The binder covers an exposed strand of a glyoxalase-related domain-containing protein from Paracoccaceae, along with a phenylalanine-rich patch at one end of that strand and a polar, arginine-bearing surface at the other.

Target sequence: MTALAEAKAQARALRRALADQGRAISHAQALELVARQEGARDWNTLHARLAGAAPPPWSLGQRVSGRYLGQRFTGQLTAMARRGRGHAVTIRLDHPIDTVRFESFSNLRRVLHGVIDGQGLSPRRTSDGAPQLVLRPG

Starting minibinder, 63 residues: GEKEEREFREFLEELIENGDPEDIFIIKDKNGNPQEVAGPETKEEMAELIRLLRKAFLDEMAR

Here is the predicted structure of the unmutated complex.
């Protein structure tokens, strides 16, 4: 699904949600709200941006590396879907990482899930301020 | 301590948000023996896993 198609789907979902609450809005109004949510001044601006946007830098099956909860990894991008201004991603690791530092249990992760922005950084952060996920090509 | 409790809470939050059925957990039972537990596939399995992890954490903090 293209970014433009996703934005239009968001507008339809917003319109349905508001109608369910008794607040009818037009399709055009929903598109303008989605544009504002995405940081554009209006729908024409967002539409032009999305219609002319370069493809995402990521491809399914691509080799990736990065950090997750501070631990380095390498692996393969196995799923990707647009999530707002970023992407929800799934990564299959070459080698499992243990995300836990307690003695009484371990959590061995071979599959990572997260959301990244256009820079490959998650908006979610650990308590020390680092991104929960940092993703890089190769 | 307070640091360990914060780290455990952050771990649980991350697990709930990003956990995967292919995850593997190694959890010491009441006798200290490691037991392998697969990642949860349902909300009920997640709740049970969290109970086991919280018990293991609290036992560790009490030592």
């Amino acid at each position: 699904m293209t970014a433009l198609a996703e934005a239009k789907a968001q507008a339809r979902a917003l319109r349905r949600a508001l109608a369910d609450q008794g607040r009818a809005i037009s399709h055009a109004q929903a598109l303008e709200l989605v544009a504002r949510q995405e940081g554009a001044r209006d729908w024409n601006t967002l539409h032009a941006r999305l219609a002319g946007a370069a493809p995402p830098p990521w491809s399914l099956g691509q080799r990736v590396s990065g950090r997750y909860l501070g631990q380095r990894f390498t692996g393969q991008l196995t799923a990707m879907a647009r999530r707002g201004r970023g992407h929800a991603v799934t990564i299959r690791l070459d080698h499992p990482i243990d995300t836990v530092r307690f003695e009484s249990f371990s959590n061995l992760r071979r599959v990572l899930h997260g959301v990244i922005d256009g820079q490959g950084l998650s908006p979610r952060r650990t308590s020390d301020g680092a991104p929960q996920l940092v993703l890089r090509p190769g | 301590g307070e640091k360990e409790e914060r780290e455990f809470r952050e771990f649980l939050e991350e697990l709930i948000e990003n956990g995967d059925p292919e995850d593997i957990f190694i959890i010491k039972d009441k006798n200290g023996n490691p037991q392998e537990v697969a990642g949860p596939e349902t909300k009920e399995e997640m709740a049970e896993l969290i109970r086991l992890l919280r018990k293991a954490f609290l036992d560790e903090m009490a030592r």

All structures and outcomes described here are computed predictions, and none has been checked by experiment.

In the starting design, binder Ile24, Ile26 and Lys28 form backbone hydrogen bonds with target Leu108, Ser106 and Ser104. The binder's two helices cover target Phe102 and Phe105, while an acidic binder loop faces target Arg92, Arg109 and His113. This design is the current lead until a candidate outranks it.

The first candidate, E10N/E60W, ranks worse. Binder Asn10 loses the hydrogen bond that glutamate makes to target Ser127. In the second helix, Trp60 still lies against target Phe102, Glu103 and Ser104 but gives up the hydrogen bonds to the latter two, and the strand pairing at binder Lys28 also goes. Bulk seems a poor substitute for these polar contacts.

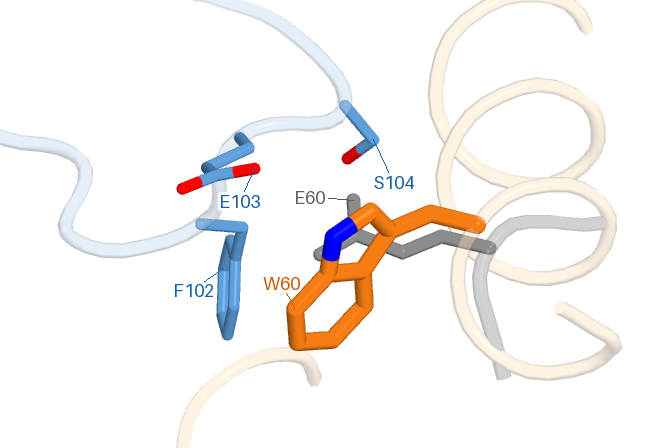
E60W beside target Phe102, Glu103 and Ser104, with the old side chain gray, the new one orange and target residues blue. These views use one predicted model apiece and draw its polar contacts as dashes; a bond that most other predictions lack is treated as absent in the text.

With F11Y/E17M, both in the first helix, computed binding goes up. Binder Tyr11 keeps the ring's contacts with target Val100, Phe105 and Asn107 and adds a hydrogen bond to Asn107. Binder Met17 still rests on target Arg124, without the former salt bridge. The added hydroxyl is a plausible source of the gain, though its effect is not isolated. Both edits are carried forward.

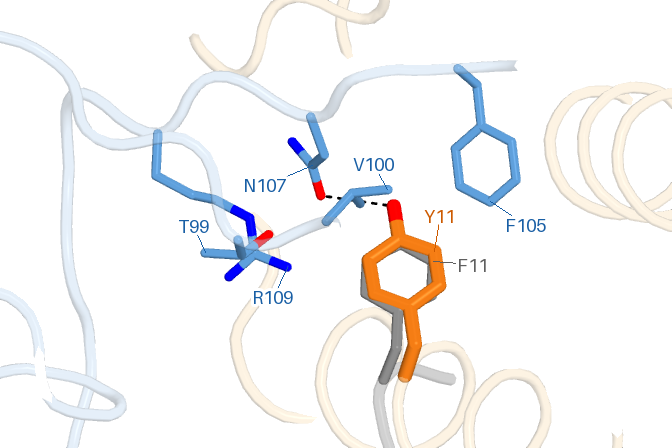
F11Y among target Thr99, Val100, Phe105, Asn107 and Arg109.

E4W/L15D is predicted to impair binding severely. In the current lead, Glu4 only grazes target Phe102, and Leu15 does likewise with target Asn107 and Arg109. The candidate cannot be placed reliably on the target, so its contacts are unknown. Leu15 may help pack the first helix within the binder, a role poorly suited to aspartate.

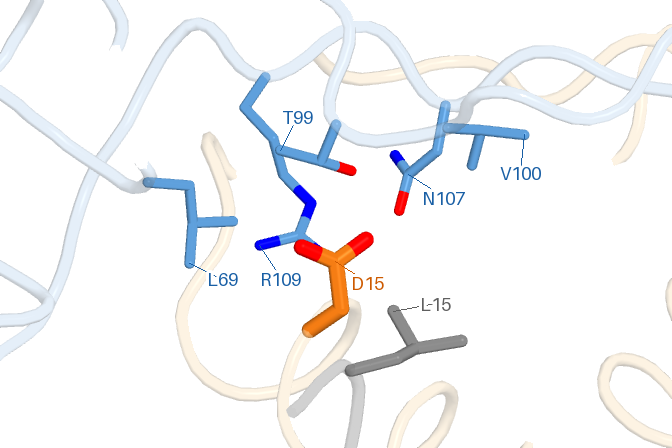
L15D, with the candidate laid onto the current lead's pose, near target Leu69, Val100, Asn107 and Arg109.

For L15K/D20Q, computed binding goes down sharply. Binder Lys15 has as little target contact as the leucine. In the binder loop, Gln20 keeps a hydrogen bond to target His113 but leaves Val111, and Glu22 loses its salt bridge to target Arg92. New contacts with target Ser127 do not compensate. A disturbed loop, a charge at position 15, or both could be responsible.

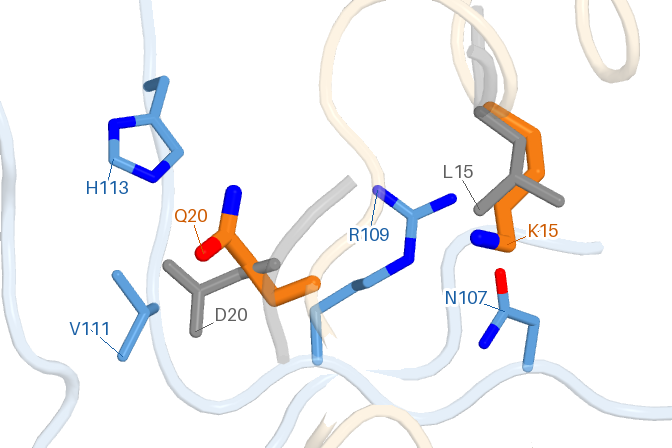
D20Q and L15K with target Asn107, Arg109, Val111 and His113.

The pair N18E/E60A is computed to be unfavorable. Binder Glu18 stays against target His113 but lacks the asparagine's hydrogen bond to Tyr68. Binder Ala60 merely touches target Ser104, and the backbone bond from binder Lys28 disappears again. That loss accompanies both large and small replacements of Glu60, suggesting that the glutamate steadies this end of the paired strands.

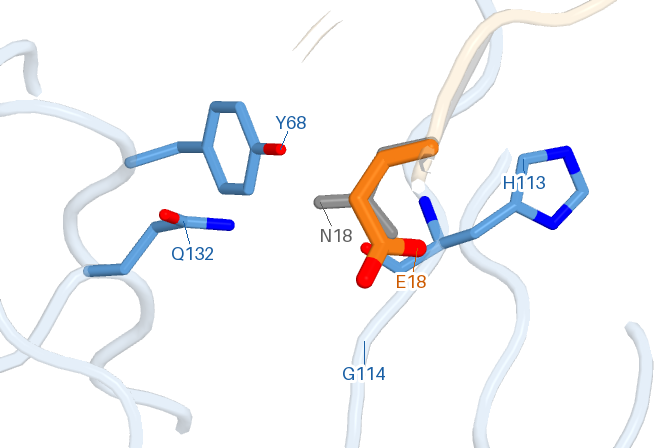
N18E near target Tyr68, His113, Gly114 and Gln132.

D23Y/F25L ranks far worse than the current lead. Binder Asp23 normally forms a salt bridge with target Arg109, and Phe25, in the binder strand, lies over target Asn107. No dependable binding arrangement emerges for the candidate. Removing a complementary charge and a broad ring so close together may undermine the middle of the interface.

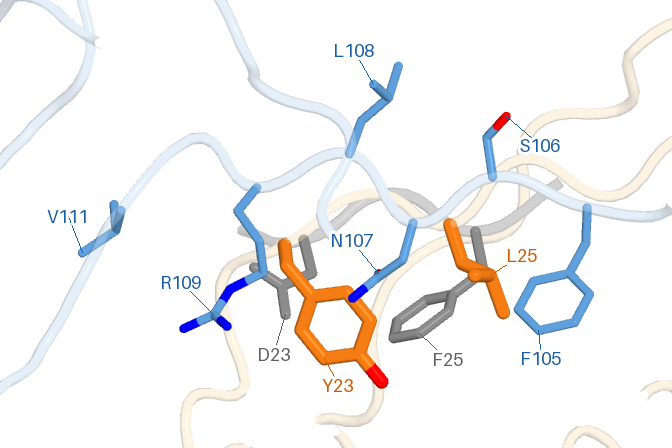
D23Y and F25L beside the target stretch from Phe105 to Arg109, and Val111.

With K28N/R63N, predicted binding is essentially unchanged. Binder Asn28 preserves the backbone bond and packing with target Ser104, which makes sense for an interaction run largely through the main chain. At the binder's C-terminus, Asn63 drops the arginine's hydrogen bond to Ser104 at little apparent cost. Neither edit is kept.

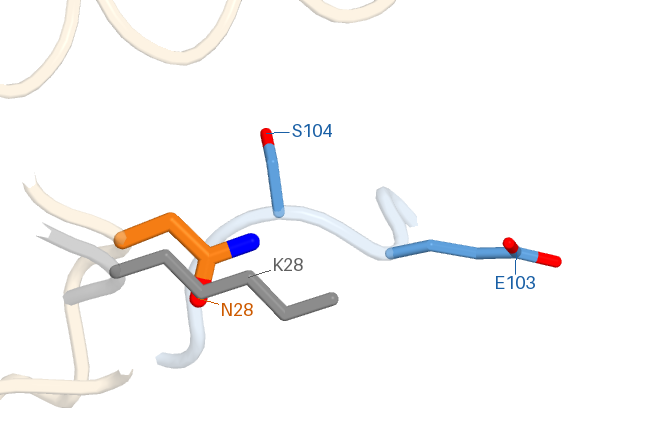
K28N next to target Glu103 and Ser104.

E10L/A38P is predicted to improve binding. Glu10 has no stable target contact in the current lead, whereas Leu10 settles against target Ser127, and binder Glu7 gains a hydrogen bond to that serine. Binder Arg63 loses its bond to target Ser104. Pro38 sits in a binder loop without lasting target contact, so any benefit from it would be indirect, perhaps through stiffening. Both edits enter the current lead.

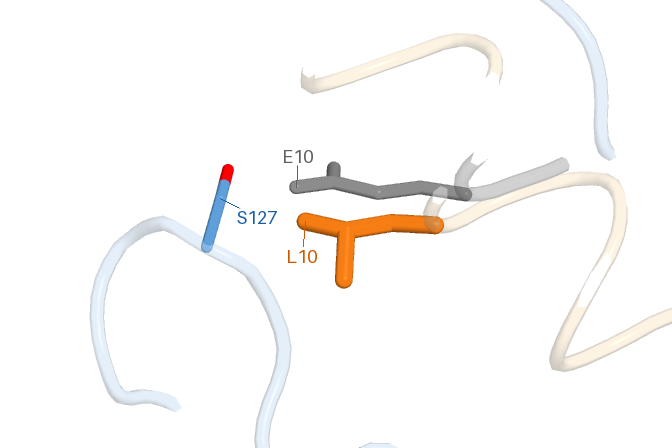
E10L beside target Ser127.

N31D/L58E leaves predicted binding about the same. Binder position 31, in a loop, and position 58, in the second helix, make no persistent contact with the target before or after. Extra negative charge appears to be tolerated there, and the current lead stays as it is.

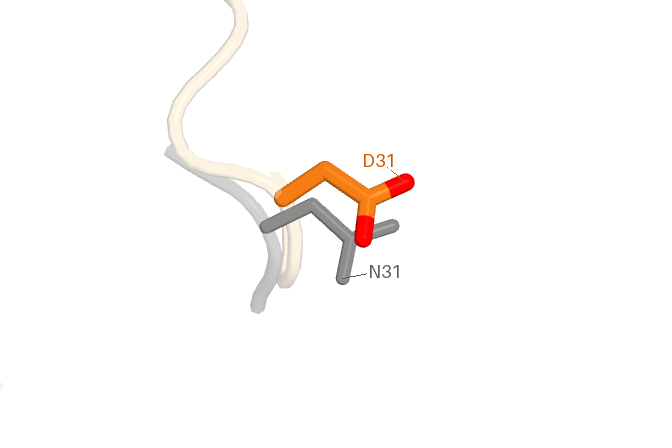
N31D, with no target residue close enough to be drawn.

Predicted binding is reduced by R6H/D20N. Binder position 6 only brushes target Ser127 with either side chain. Binder Asn20 exchanges the aspartate's packing and its hydrogen bond to target His113 for a bond to the Val111 backbone. Hydrogen bonds from binder Asn18 to target Tyr68 and from binder Ala56 to target Ser104 also vanish. Taken with the glutamine result, this suggests a preference for a carboxylate at position 20.

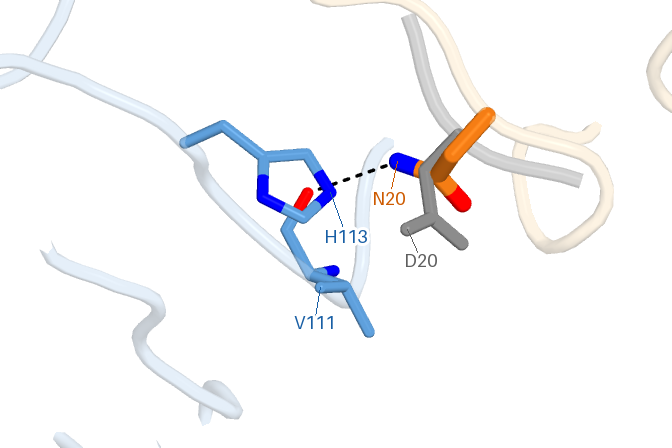
D20N with target Val111 and His113.

F8I/F25D is computed to be strongly unfavorable. In the current lead, Phe8 nestles against target Phe102 and Phe105, while Phe25 covers target Asn107. The candidate's placement is too uncertain to read contacts from. Losing both rings probably removes important packing, and aspartate is also a poor strand former, but the two edits cannot be separated.

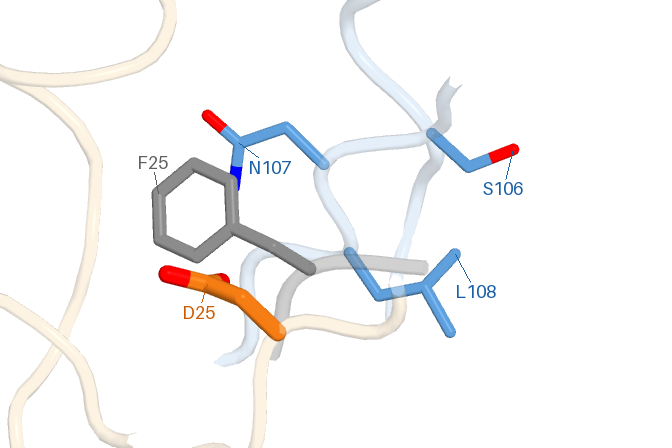
F25D, with the candidate superimposed on the current lead's pose, beside target Ser106, Asn107 and Leu108.

Computed binding goes down with R6A/E22F. Binder Ala6 gives up only a marginal contact with target Ser127. Binder Phe22 loses both the salt bridge to target Arg92 and the packing against Val111, and its ring finds no new partner. The missing charge pair is the likelier cause, although binder Ala56 also loses its backbone bond to target Ser104.

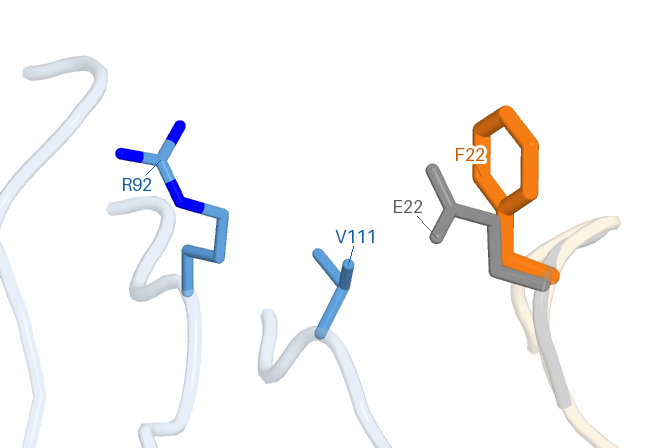
E22F near target Arg92 and Val111.

The candidate L15R/A56V ranks much worse. Binder Arg15 brings a positive charge close to target Arg109. In the second helix, Val56 touches target Ser104 but lacks the alanine's backbone hydrogen bond. Repulsion may contribute, yet candidates with aspartate and lysine at position 15 also fare very poorly. Loss of the hydrophobic leucine would fit all three, with the caveat that each carries a second edit.

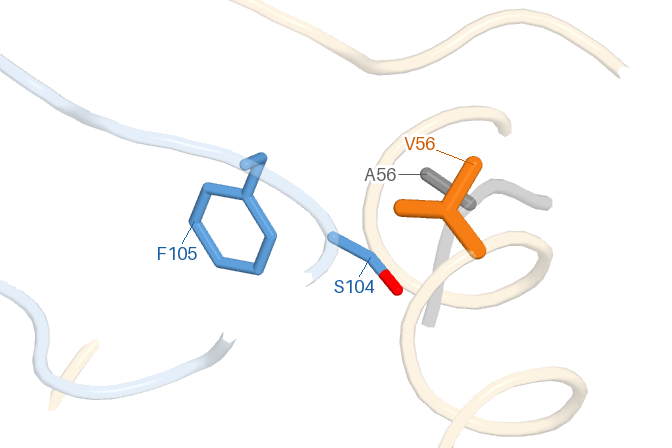
A56V beside target Ser104 and Phe105.

With L10E/E14D, predicted binding is improved. The restored binder Glu10 now lies against target Thr126 and Ser127 and hydrogen-bonds to the serine's side chain and backbone. Binder Asp14 keeps the contacts with target Tyr68, Leu69 and Arg109 and adds a hydrogen bond to Gln132. Elsewhere, binder Asp23 gains a bond to target Asn107, while binder Glu7 and Asn18 lose theirs to Ser127 and Tyr68. Since Glu10 is idle in an earlier lead, the shorter acid at 14 may let the helix seat differently. Both edits are carried forward.

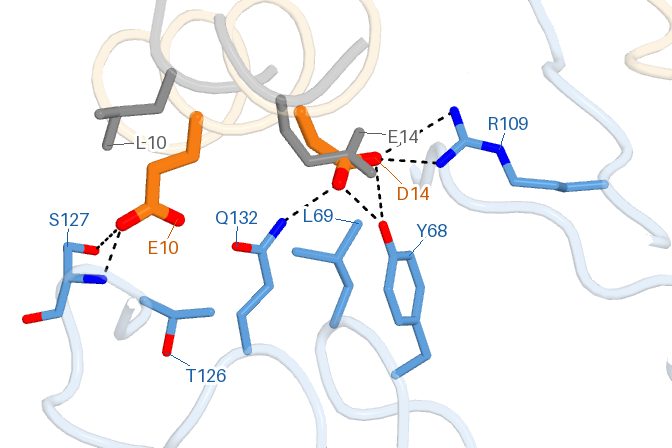
E14D and L10E with target Tyr68, Leu69, Arg109, Thr126, Ser127 and Gln132.

N18H/M61Y is predicted to impair binding. Binder His18 touches target His113 and binder Tyr61 touches target Phe102, just as the residues they replace do. Hydrogen bonds from binder Asp23 and Arg63 are lost, but binder Ile27 and Ala56 gain contacts. The contacts give no clear explanation for the decline.

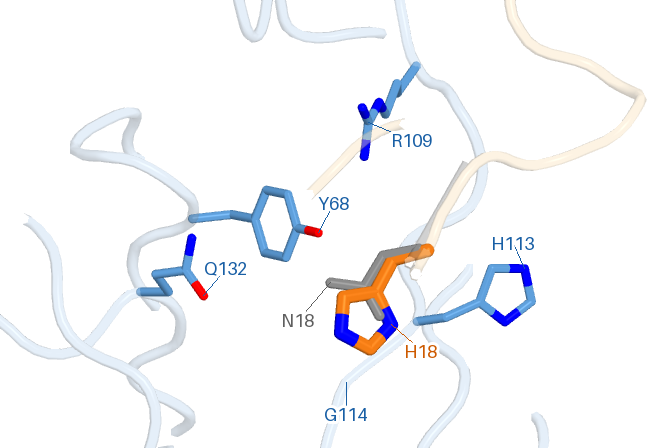
N18H among target Tyr68, Arg109, His113, Gly114 and Gln132.

For D23T/K28N, predicted binding is reduced. Binder Thr23 still touches target Arg109 but loses the salt bridge and the hydrogen bond to Asn107, and binder Phe25 slips off Asn107 too. Binder Asn28 keeps the strand pairing, replacing the lysine's salt bridge to target Glu103 with a bond to that residue's backbone. The earlier neutral result with K28N points toward D23T, although Lys28 lacks this salt bridge in that comparison.

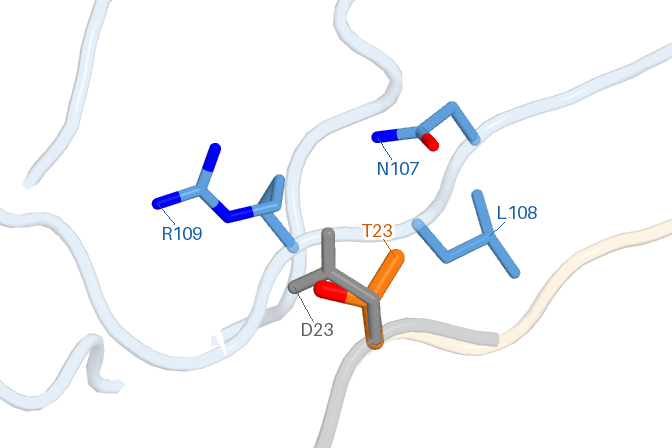
D23T beside target Asn107, Leu108 and Arg109.

G19E/E22Y ranks worse. In the binder loop, Glu19 makes only glancing contact with target His113, and Tyr22 forfeits the salt bridge to target Arg92 without replacing it. This echoes the phenylalanine result at position 22, though removing glycine may also strain the turn out of the first helix.

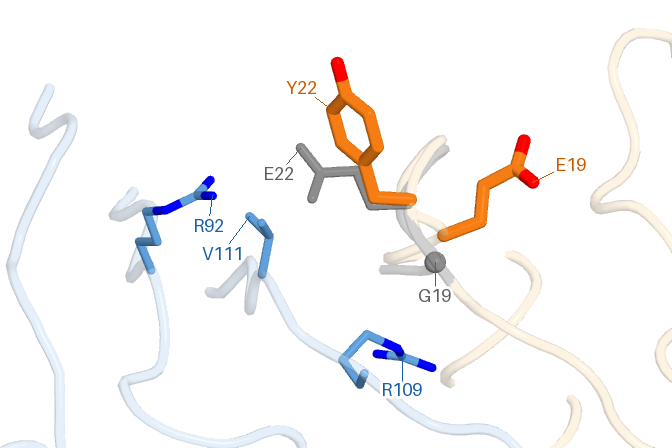
E22Y and G19E near target Arg92, Arg109 and Val111.

The best design overall is the one produced by L10E/E14D. It ranks far better than the start, and its interface is predicted with confidence. Its net edits are F11Y/E14D/E17M/A38P, since position 10 returns to glutamate.

Final sequence: GEKEEREFREYLEDLIMNGDPEDIFIIKDKNGNPQEVPGPETKEEMAELIRLLRKAFLDEMAR

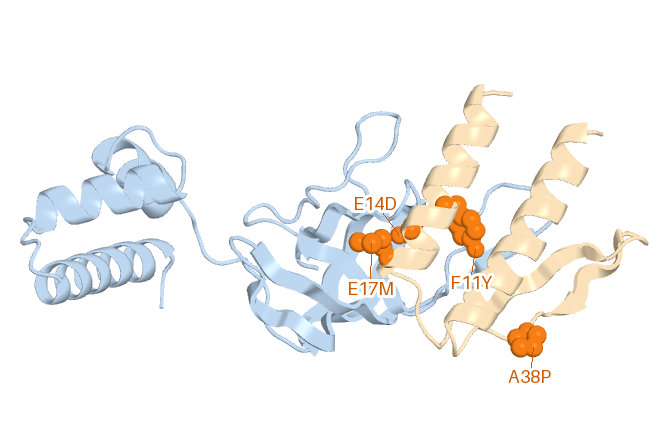
The whole final complex, with the target pale blue, the binder pale orange and side chains that differ from the start as orange spheres.

The predictions favor a binder that pairs its strand, through positions 24, 26 and 28, with the target backbone from Ser104 to Leu108, and keeps a ring at 25 over target Asn107. Target Phe102 and Phe105 take hydrophobic cover from binder Phe8, Tyr11, Leu53, Phe57 and Met61, with Tyr11 also hydrogen-bonding to Asn107. The polar surface favors acids on the binder: Glu10 at target Ser127, Asp14 at Tyr68, Arg109 and Gln132, Asp20 at His113, Glu22 at Arg92, and Asp23 at Arg109. Binder Glu60 appears worth keeping for its hydrogen bonds to target Glu103 and Ser104, despite the nearby like charge.

Because every candidate pairs two edits, preferences at single positions remain inferences. Binder positions 31, 58 and 63 look tolerant. The predictions argue against putting a charge in place of Leu15, aromatics at 22, or neutral residues at 20, 23 or 60, and against stripping the rings from Phe8 and Phe25.